Substitutions in a minibinder against a HEPN domain-containing protein

The starting design is a helical minibinder of 94 residues, set against a HEPN domain-containing protein from Nitrobacteraceae. Nothing here is measured: all structures and effects on binding are model predictions.

Target: MADLNYVWEKFSTAIYSLAGNGPMRERLRSAYLSFHPVRIADFDDDPEMQADYREIMDRLTAWSEGYPGEGKVPSTLRQMNDEEADEVADLIIDFCFSVARARIEQARNSRT

Starting design: SLAEAKEGLVAILERIQRGLDKYMPEEEFEELKGRLEAHIDREMAEGGPDAPIPPEVKPDFLEILDELLTLFAEAAIDAGDPDPREYVREKRRQ

In silico complex, binder last:
Amino acid sequence: MADLNYVWEKFSTAIYSLAGNGPMRERLRSAYLSFHPVRIADFDDDPEMQADYREIMDRLTAWSEGYPGEGKVPSTLRQMNDEEADEVADLIIDFCFSVARARIEQARNSRT
Amino acid sequence: SLAEAKEGLVAILERIQRGLDKYMPEEEFEELKGRLEAHIDREMAEGGPDAPIPPEVKPDFLEILDELLTLFAEAAIDAGDPDPREYVREKRRQ
């Protein structure tokens, strides 16, 4: 069974990172550091949430490393424009809502 | 700075509300936003707008975020909406 409290902790902290100042690309880097330990298996009973998480990660790893050791995420963020970065931020916000909904559904099911 | 923190934290809450407004009563959103604003305004009155961000601002924000998204998610579940986020995706395409 997925640990949605762990996922919630990581993504809610990521939202706090998005609330900072400066370019969204830099805020996304901080947000990613919060949720990067989350794995697709943490959502094994929810194919829509898996797909949403996969889209976020696909957007953040879209580019090959620009330099050896740079990493796909830093390379991808360096190449995003502001509009693309805002789109990823919205995906993260939407996903945080999905996690909140799944947590409530899980809690309600445990009480039955 | 506290002034910059207030601006960013309020802006992210408003961004969340705009995307998920279908199920969020405006009065409850404004109350939660007002609690965050009141906390930061008290700190600014004490230390000024350029003061460092007190460490308790982050957990207070996270508590408000939890309350906000919980209320919204409960409303969506009770309404029986299978995918409220698809509404947001479609609006963003415009």

Binder helices 1 and 3 cover a largely nonpolar target surface that includes W8, I15, Y16, A19, I93, F97 and I104. Binder R15 and the arginines of helix 4 pair with target aspartates. Each candidate carries substitutions in the binder and is compared with the baseline, the best design up to that point.

Candidate 1. A73K replaces a helix 3 alanine that rests against target A100 and R101. As a variant of the baseline, it is predicted to be a far weaker binder and is discarded. The model cannot place it reliably on the target. A long, positive side chain probably fits poorly in this close contact beside an arginine.

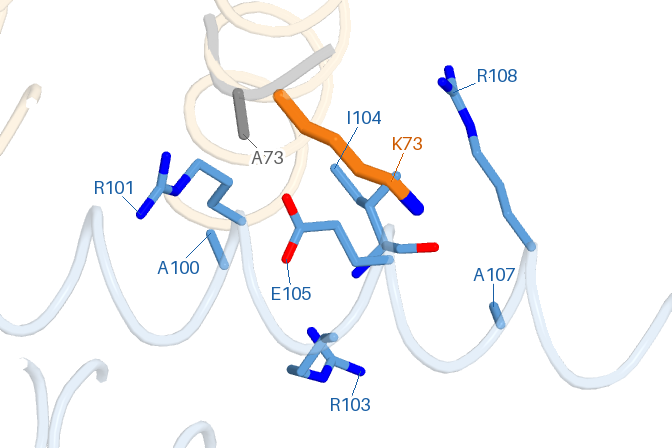
A73K laid onto the earlier design's pose near target A100, R101 and I104, with the old side chain gray, the new one orange and target residues blue. In every panel, a dashed line is a polar contact in that particular model; some don't hold up in repeat predictions, and the text doesn't count them.

Candidate 2. G8N adds a side chain in helix 1, where glycine only grazes target A19. Bearing this substitution, the binder is predicted to bind with about the same strength, so the baseline stands. The asparagine lies against target A19 and hydrogen-bonds to N21 and the G20 backbone. These bonds may only repay the cost of displacing water.

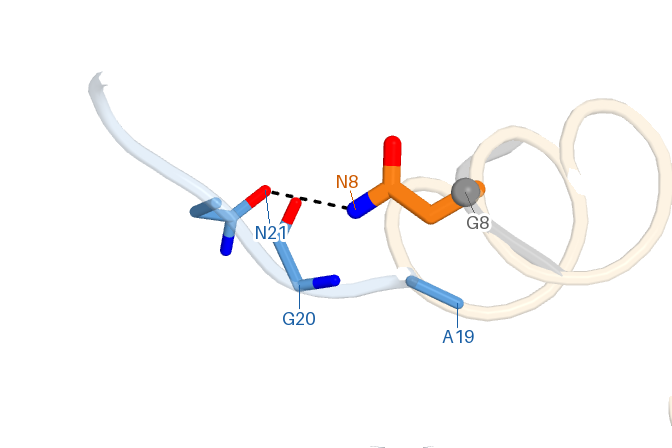
G8N beside target A19, G20 and N21.

Candidate 3. I12F/L62N/E74Y alters residues that contact target A19, S12 and I104, respectively. This binder is computed to bind far more weakly than the baseline and is dropped. Binder F12 reaches target I15, L18, A19 and I93, and binder Y74 keeps the I104 contact, but binder N62 only brushes the surface. Losing the leucine's packing may outweigh the added contacts, although no substitution is isolated.

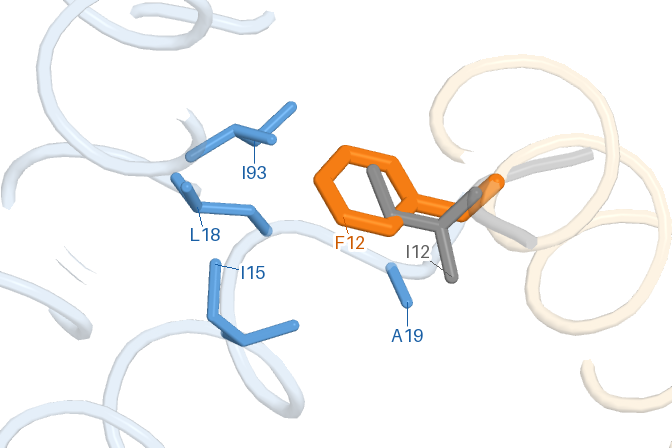
I12F among target I15, L18, A19 and I93.

Candidate 4. D78E lengthens a helix 3 acid that forms a salt bridge with target R108. The predicted outcome for target engagement is essentially no change, and the aspartate stays. The glutamate makes only marginal contact with target R108, which suggests that this bridge contributes little.

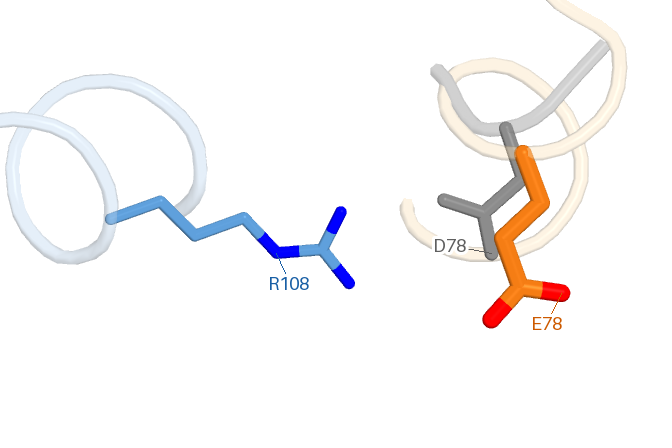
D78E next to target R108.

Candidate 5. R15E/L65Y/F72L changes an arginine paired with target D86 and D90, a leucine on target S12 and I15, and a phenylalanine on target F97. In this model, the set appears to leave the binder far worse at binding, and it is rejected. Binder Y65 and L72 keep their predecessors' partners, but binder E15 loses the salt bridges and sits near the like charge of target D90. The bridge from binder R92 to target D94 also disappears. Charge reversal is the likeliest cause.

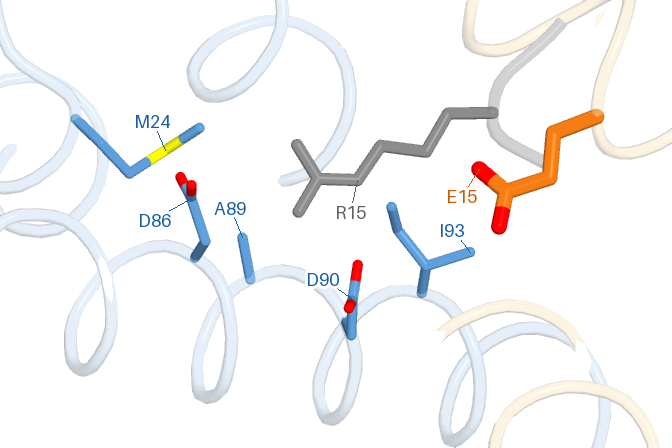
R15E near target D86, D90 and I93.

Candidate 6. R15F/F61I replaces the same arginine, along with a helix 3 ring lying on target I15 and Y16. The variant is predicted to be a far weaker binder than the baseline and is set aside. No dependable pose emerges. Phenylalanine cannot pair with the target's acids, and isoleucine offers less surface than the ring it replaces, so either could be responsible.

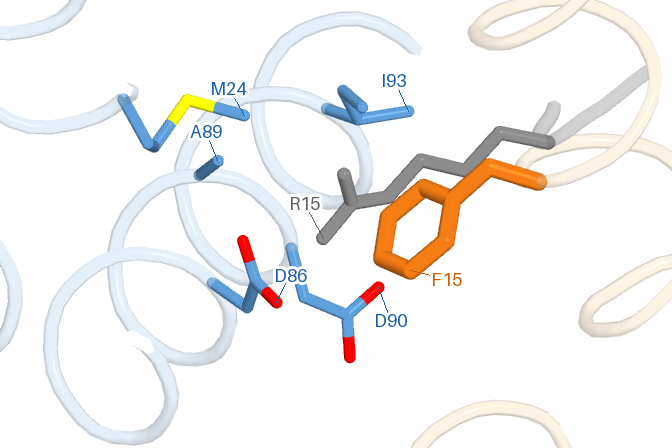
R15F with target D86, D90 and I93.

Candidate 7. I12M/K58P/D66E affects residues touching target A19, Y16 and W8, respectively. With these substitutions, the binder is expected to bind far less strongly, and none is retained. Binder M12 extends to target I15 and L18, binder P58 still meets target Y16, and binder E66 adds a salt bridge to target R103. These contacts do not explain the loss, though proline may disturb helix 3.

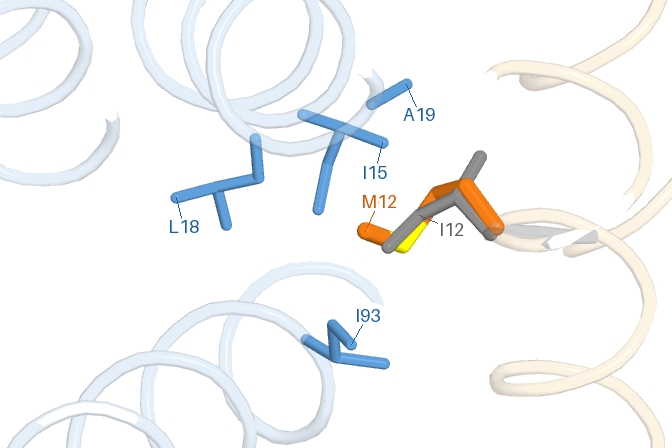
I12M among target I15, L18, A19 and I93.

Candidate 8. L9F/K58Y/R85A replaces a leucine on target Y16 and A19, a lysine on target Y16, and a helix 4 arginine bonded to target D52 and S98. This binder is computed to bind more weakly, so the baseline holds. Both new rings lie on target Y16, and binder Y58 hydrogen-bonds to target T13. Binder A85 gives up the arginine's salt bridge and hydrogen bond, a plausible source of the decline.

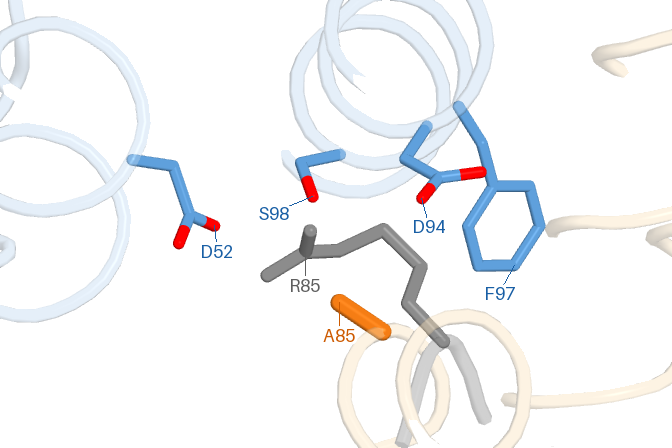
R85A near target D52, F97 and S98.

Candidate 9. L9A/K58P/I77E changes the same leucine and lysine, plus an isoleucine against target R101, I104 and E105. The predicted outcome is a large loss, and the set is abandoned. The binder's position becomes uncertain. Reduced nonpolar packing, a proline in helix 3 and an acid near target E105 could each contribute.

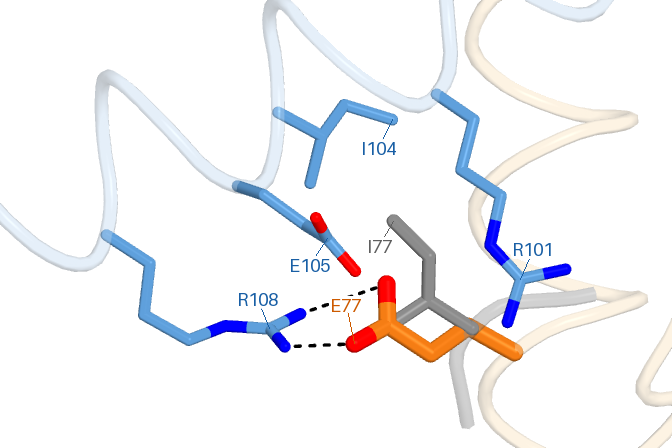
I77E with target R101, I104, E105 and R108.

Candidate 10. E4V/A76V changes a helix 1 glutamate and a helix 3 alanine, which only skim target N21 and F97, respectively. In this model, the pair appears to leave the binder better at binding, and it becomes the baseline. Each valine now packs against that partner. In helix 4, binder R89 gains a bridge to target D94, and binder R92 reaches target I93. Compact nonpolar groups probably fill spare room, but the credit cannot be divided between them.

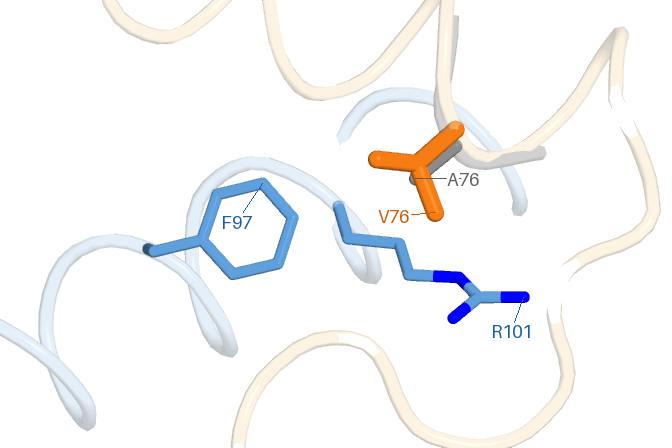
A76V beside target F97 and R101.

Candidate 11. K58W/L69I/P84V alters the lysine on target Y16, a leucine contacting target W8, C96 and F97, and a helix 4 proline on target F97. As a variant of the new baseline, it is predicted to be a far weaker binder and is not kept. The model finds no reliable arrangement. Tryptophan's bulk, or isoleucine's branching at the center of the interface, may spoil the fit.

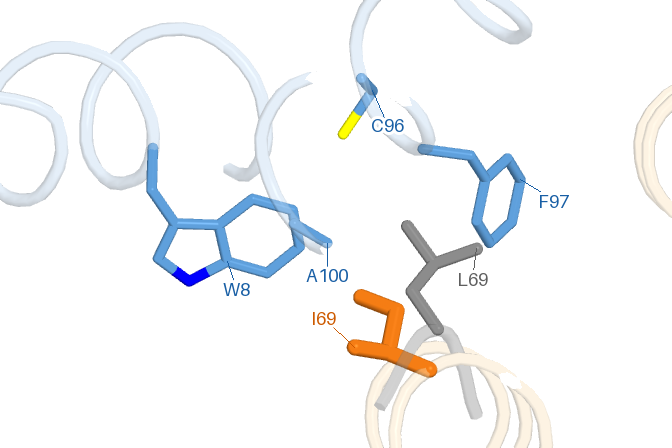
L69I among target W8, C96, F97 and A100.

Candidate 12. F61Q/V76L replaces the ring on target I15 and Y16 and the newly added valine on target F97. Bearing both, the binder is expected to bind far less strongly, leaving the baseline in place. Its pose is unresolved. Both candidates that remove binder F61 fare badly, which suggests that the ring matters, although the larger leucine may also crowd the interface.

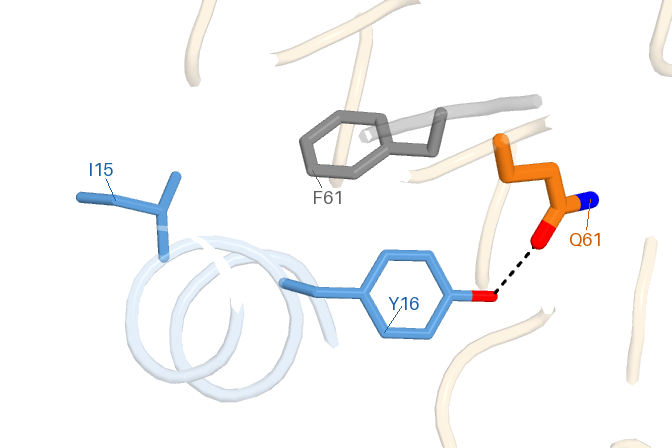
F61Q beside target I15 and Y16.

Candidate 13. G8V/K58F changes the glycine near target A19 and the lysine on target Y16. This binder is computed to bind far more weakly than the baseline and is discarded. Both new side chains pack on those partners, so local contacts offer no explanation. Farther away, binder R85 approaches the like charge of target R101, and binder R89 loses its bridge to target D94, hinting at an unfavorable shift.

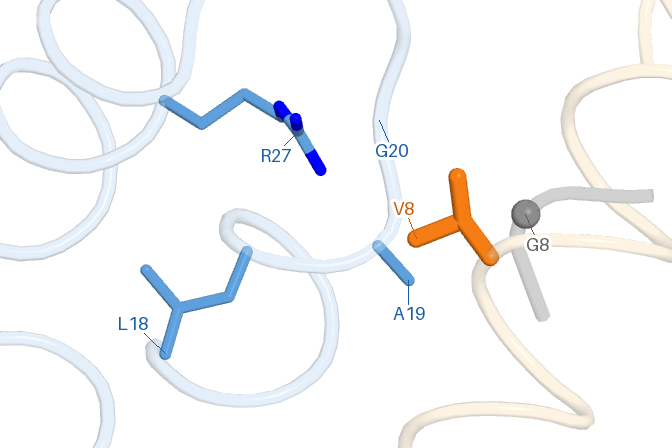
G8V near target L18, A19 and G20.

Candidate 14. L65G/D78N/P84A removes the leucine on target S12 and I15, the acid paired with target R108, and the proline on target F97. The predicted effect on engagement is a large loss, so the baseline is unchanged. No well-defined complex results. Glycine is the main suspect, since it both removes packing and tends to destabilize helices.

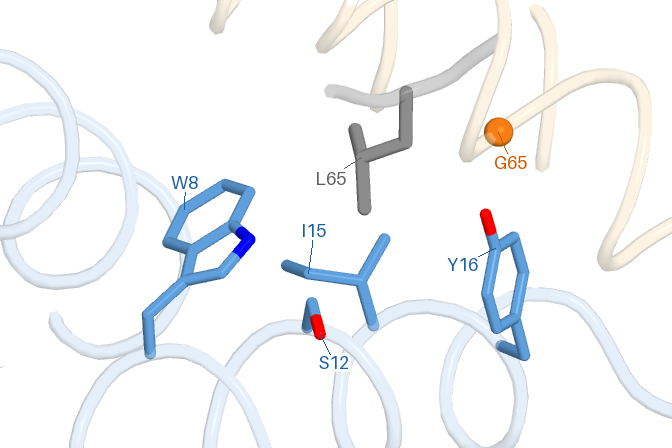
L65G with target W8, S12, I15 and Y16.

Candidate 15. L9I/I16S/I53V changes the leucine on target Y16 and A19, a helix 1 isoleucine now only grazing target I15 and I93, and a loop isoleucine at the edge of target Y16. In this model, the binder appears far worse at binding, and the set is dropped. All the new side chains make only slight contact, and binder T70, E74 and V76 lose their packing on the target. Changes in helix 1 may have unsettled the wider fit.

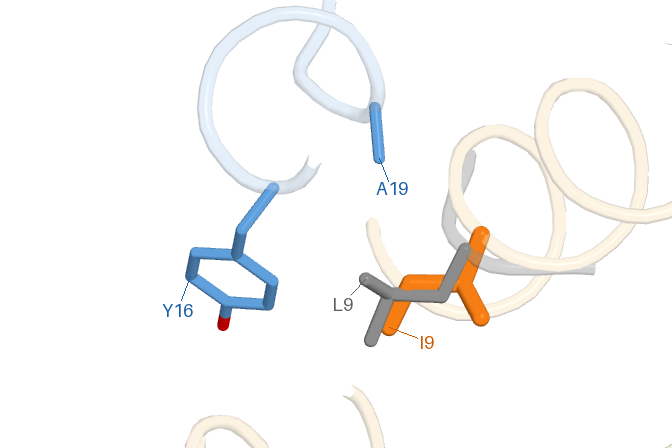
L9I beside target Y16 and A19.

Candidate 16. I12M/L20Y/P84A replaces the isoleucine on target A19, a helix 1 leucine with no stable target contact in this baseline, and the proline on target F97. The variant is predicted to be a stronger binder and becomes the baseline. Binder M12 spreads across target I15, L18, A19 and I93. Binder Y20 lies on target F97 and hydrogen-bonds to D94, while binder A84 makes no lasting contact. The tyrosine may take over from the proline on target F97. I12M and P84A each also occur in a discarded candidate, so the gain can be assigned only to the combination.

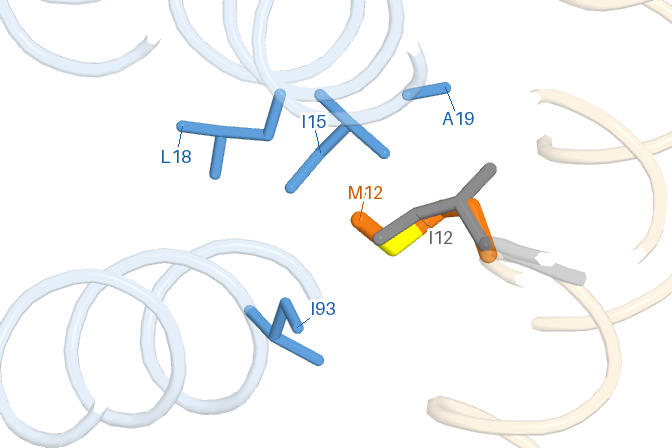
I12M with target I15, L18, A19 and I93.

Candidate 17. F72M replaces the helix 3 phenylalanine that lies against target F97. Bearing this substitution, the binder is predicted to bind more strongly, and it is adopted. Methionine keeps the same partner, so the contacts do not explain the gain. Its flexible chain may settle more easily around the target's ring.

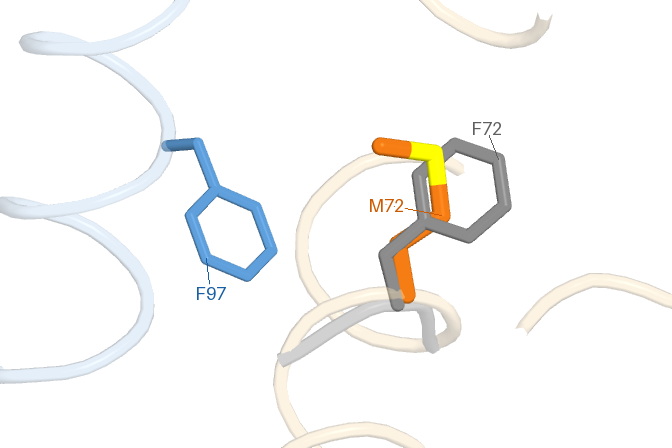
F72M beside target F97.

The best design overall is candidate 17, which carries E4V/I12M/L20Y/F72M/A76V/P84A. It has a confidently modelled interface and is predicted to bind far better than the starting design.

Final design: SLAVAKEGLVAMLERIQRGYDKYMPEEEFEELKGRLEAHIDREMAEGGPDAPIPPEVKPDFLEILDELLTLMAEAVIDAGDPDAREYVREKRRQ

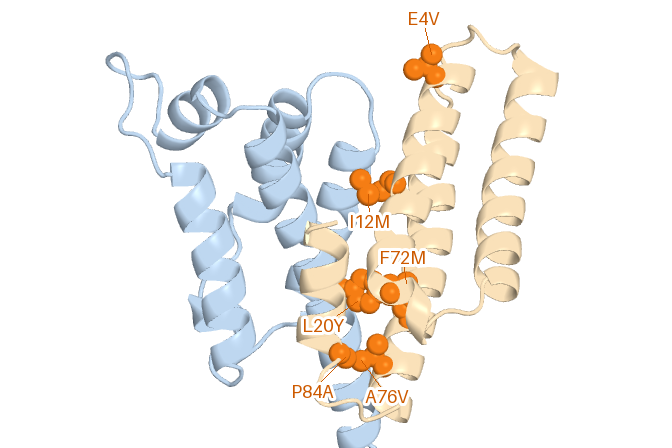
The final complex, with the target pale blue, the binder pale orange and side chains that differ from the start as orange spheres.

The predictions favor close nonpolar packing around target F97, supplied by binder L69, M72, A73 and V76, with binder Y20 adding a ring and a hydrogen bond to target D94. Among the gains, only methionine at binder position 72 is tested alone. The target surface from S12 to A19 appears to suit a long, flexible side chain at binder position 12, a ring at 61 and leucines at 9, 62 and 65. Binder V4 rests on target N21, and binder I77 covers target I104. The target's acids favor arginines: binder R15 for target D86 and D90, binder R85 for target E48 and D52, and binder R92 for target D94.

The clearest thing to avoid is lysine at binder position 73, where a small residue seems necessary. On evidence from combined substitutions only, the predictions also disfavor removing binder R15, R85 or F61, putting proline or a ring at position 58, and making the packing residues polar or much smaller. Extra hydrogen bonds at binder position 8 bring no predicted benefit, and the salt bridge at position 78 appears dispensable.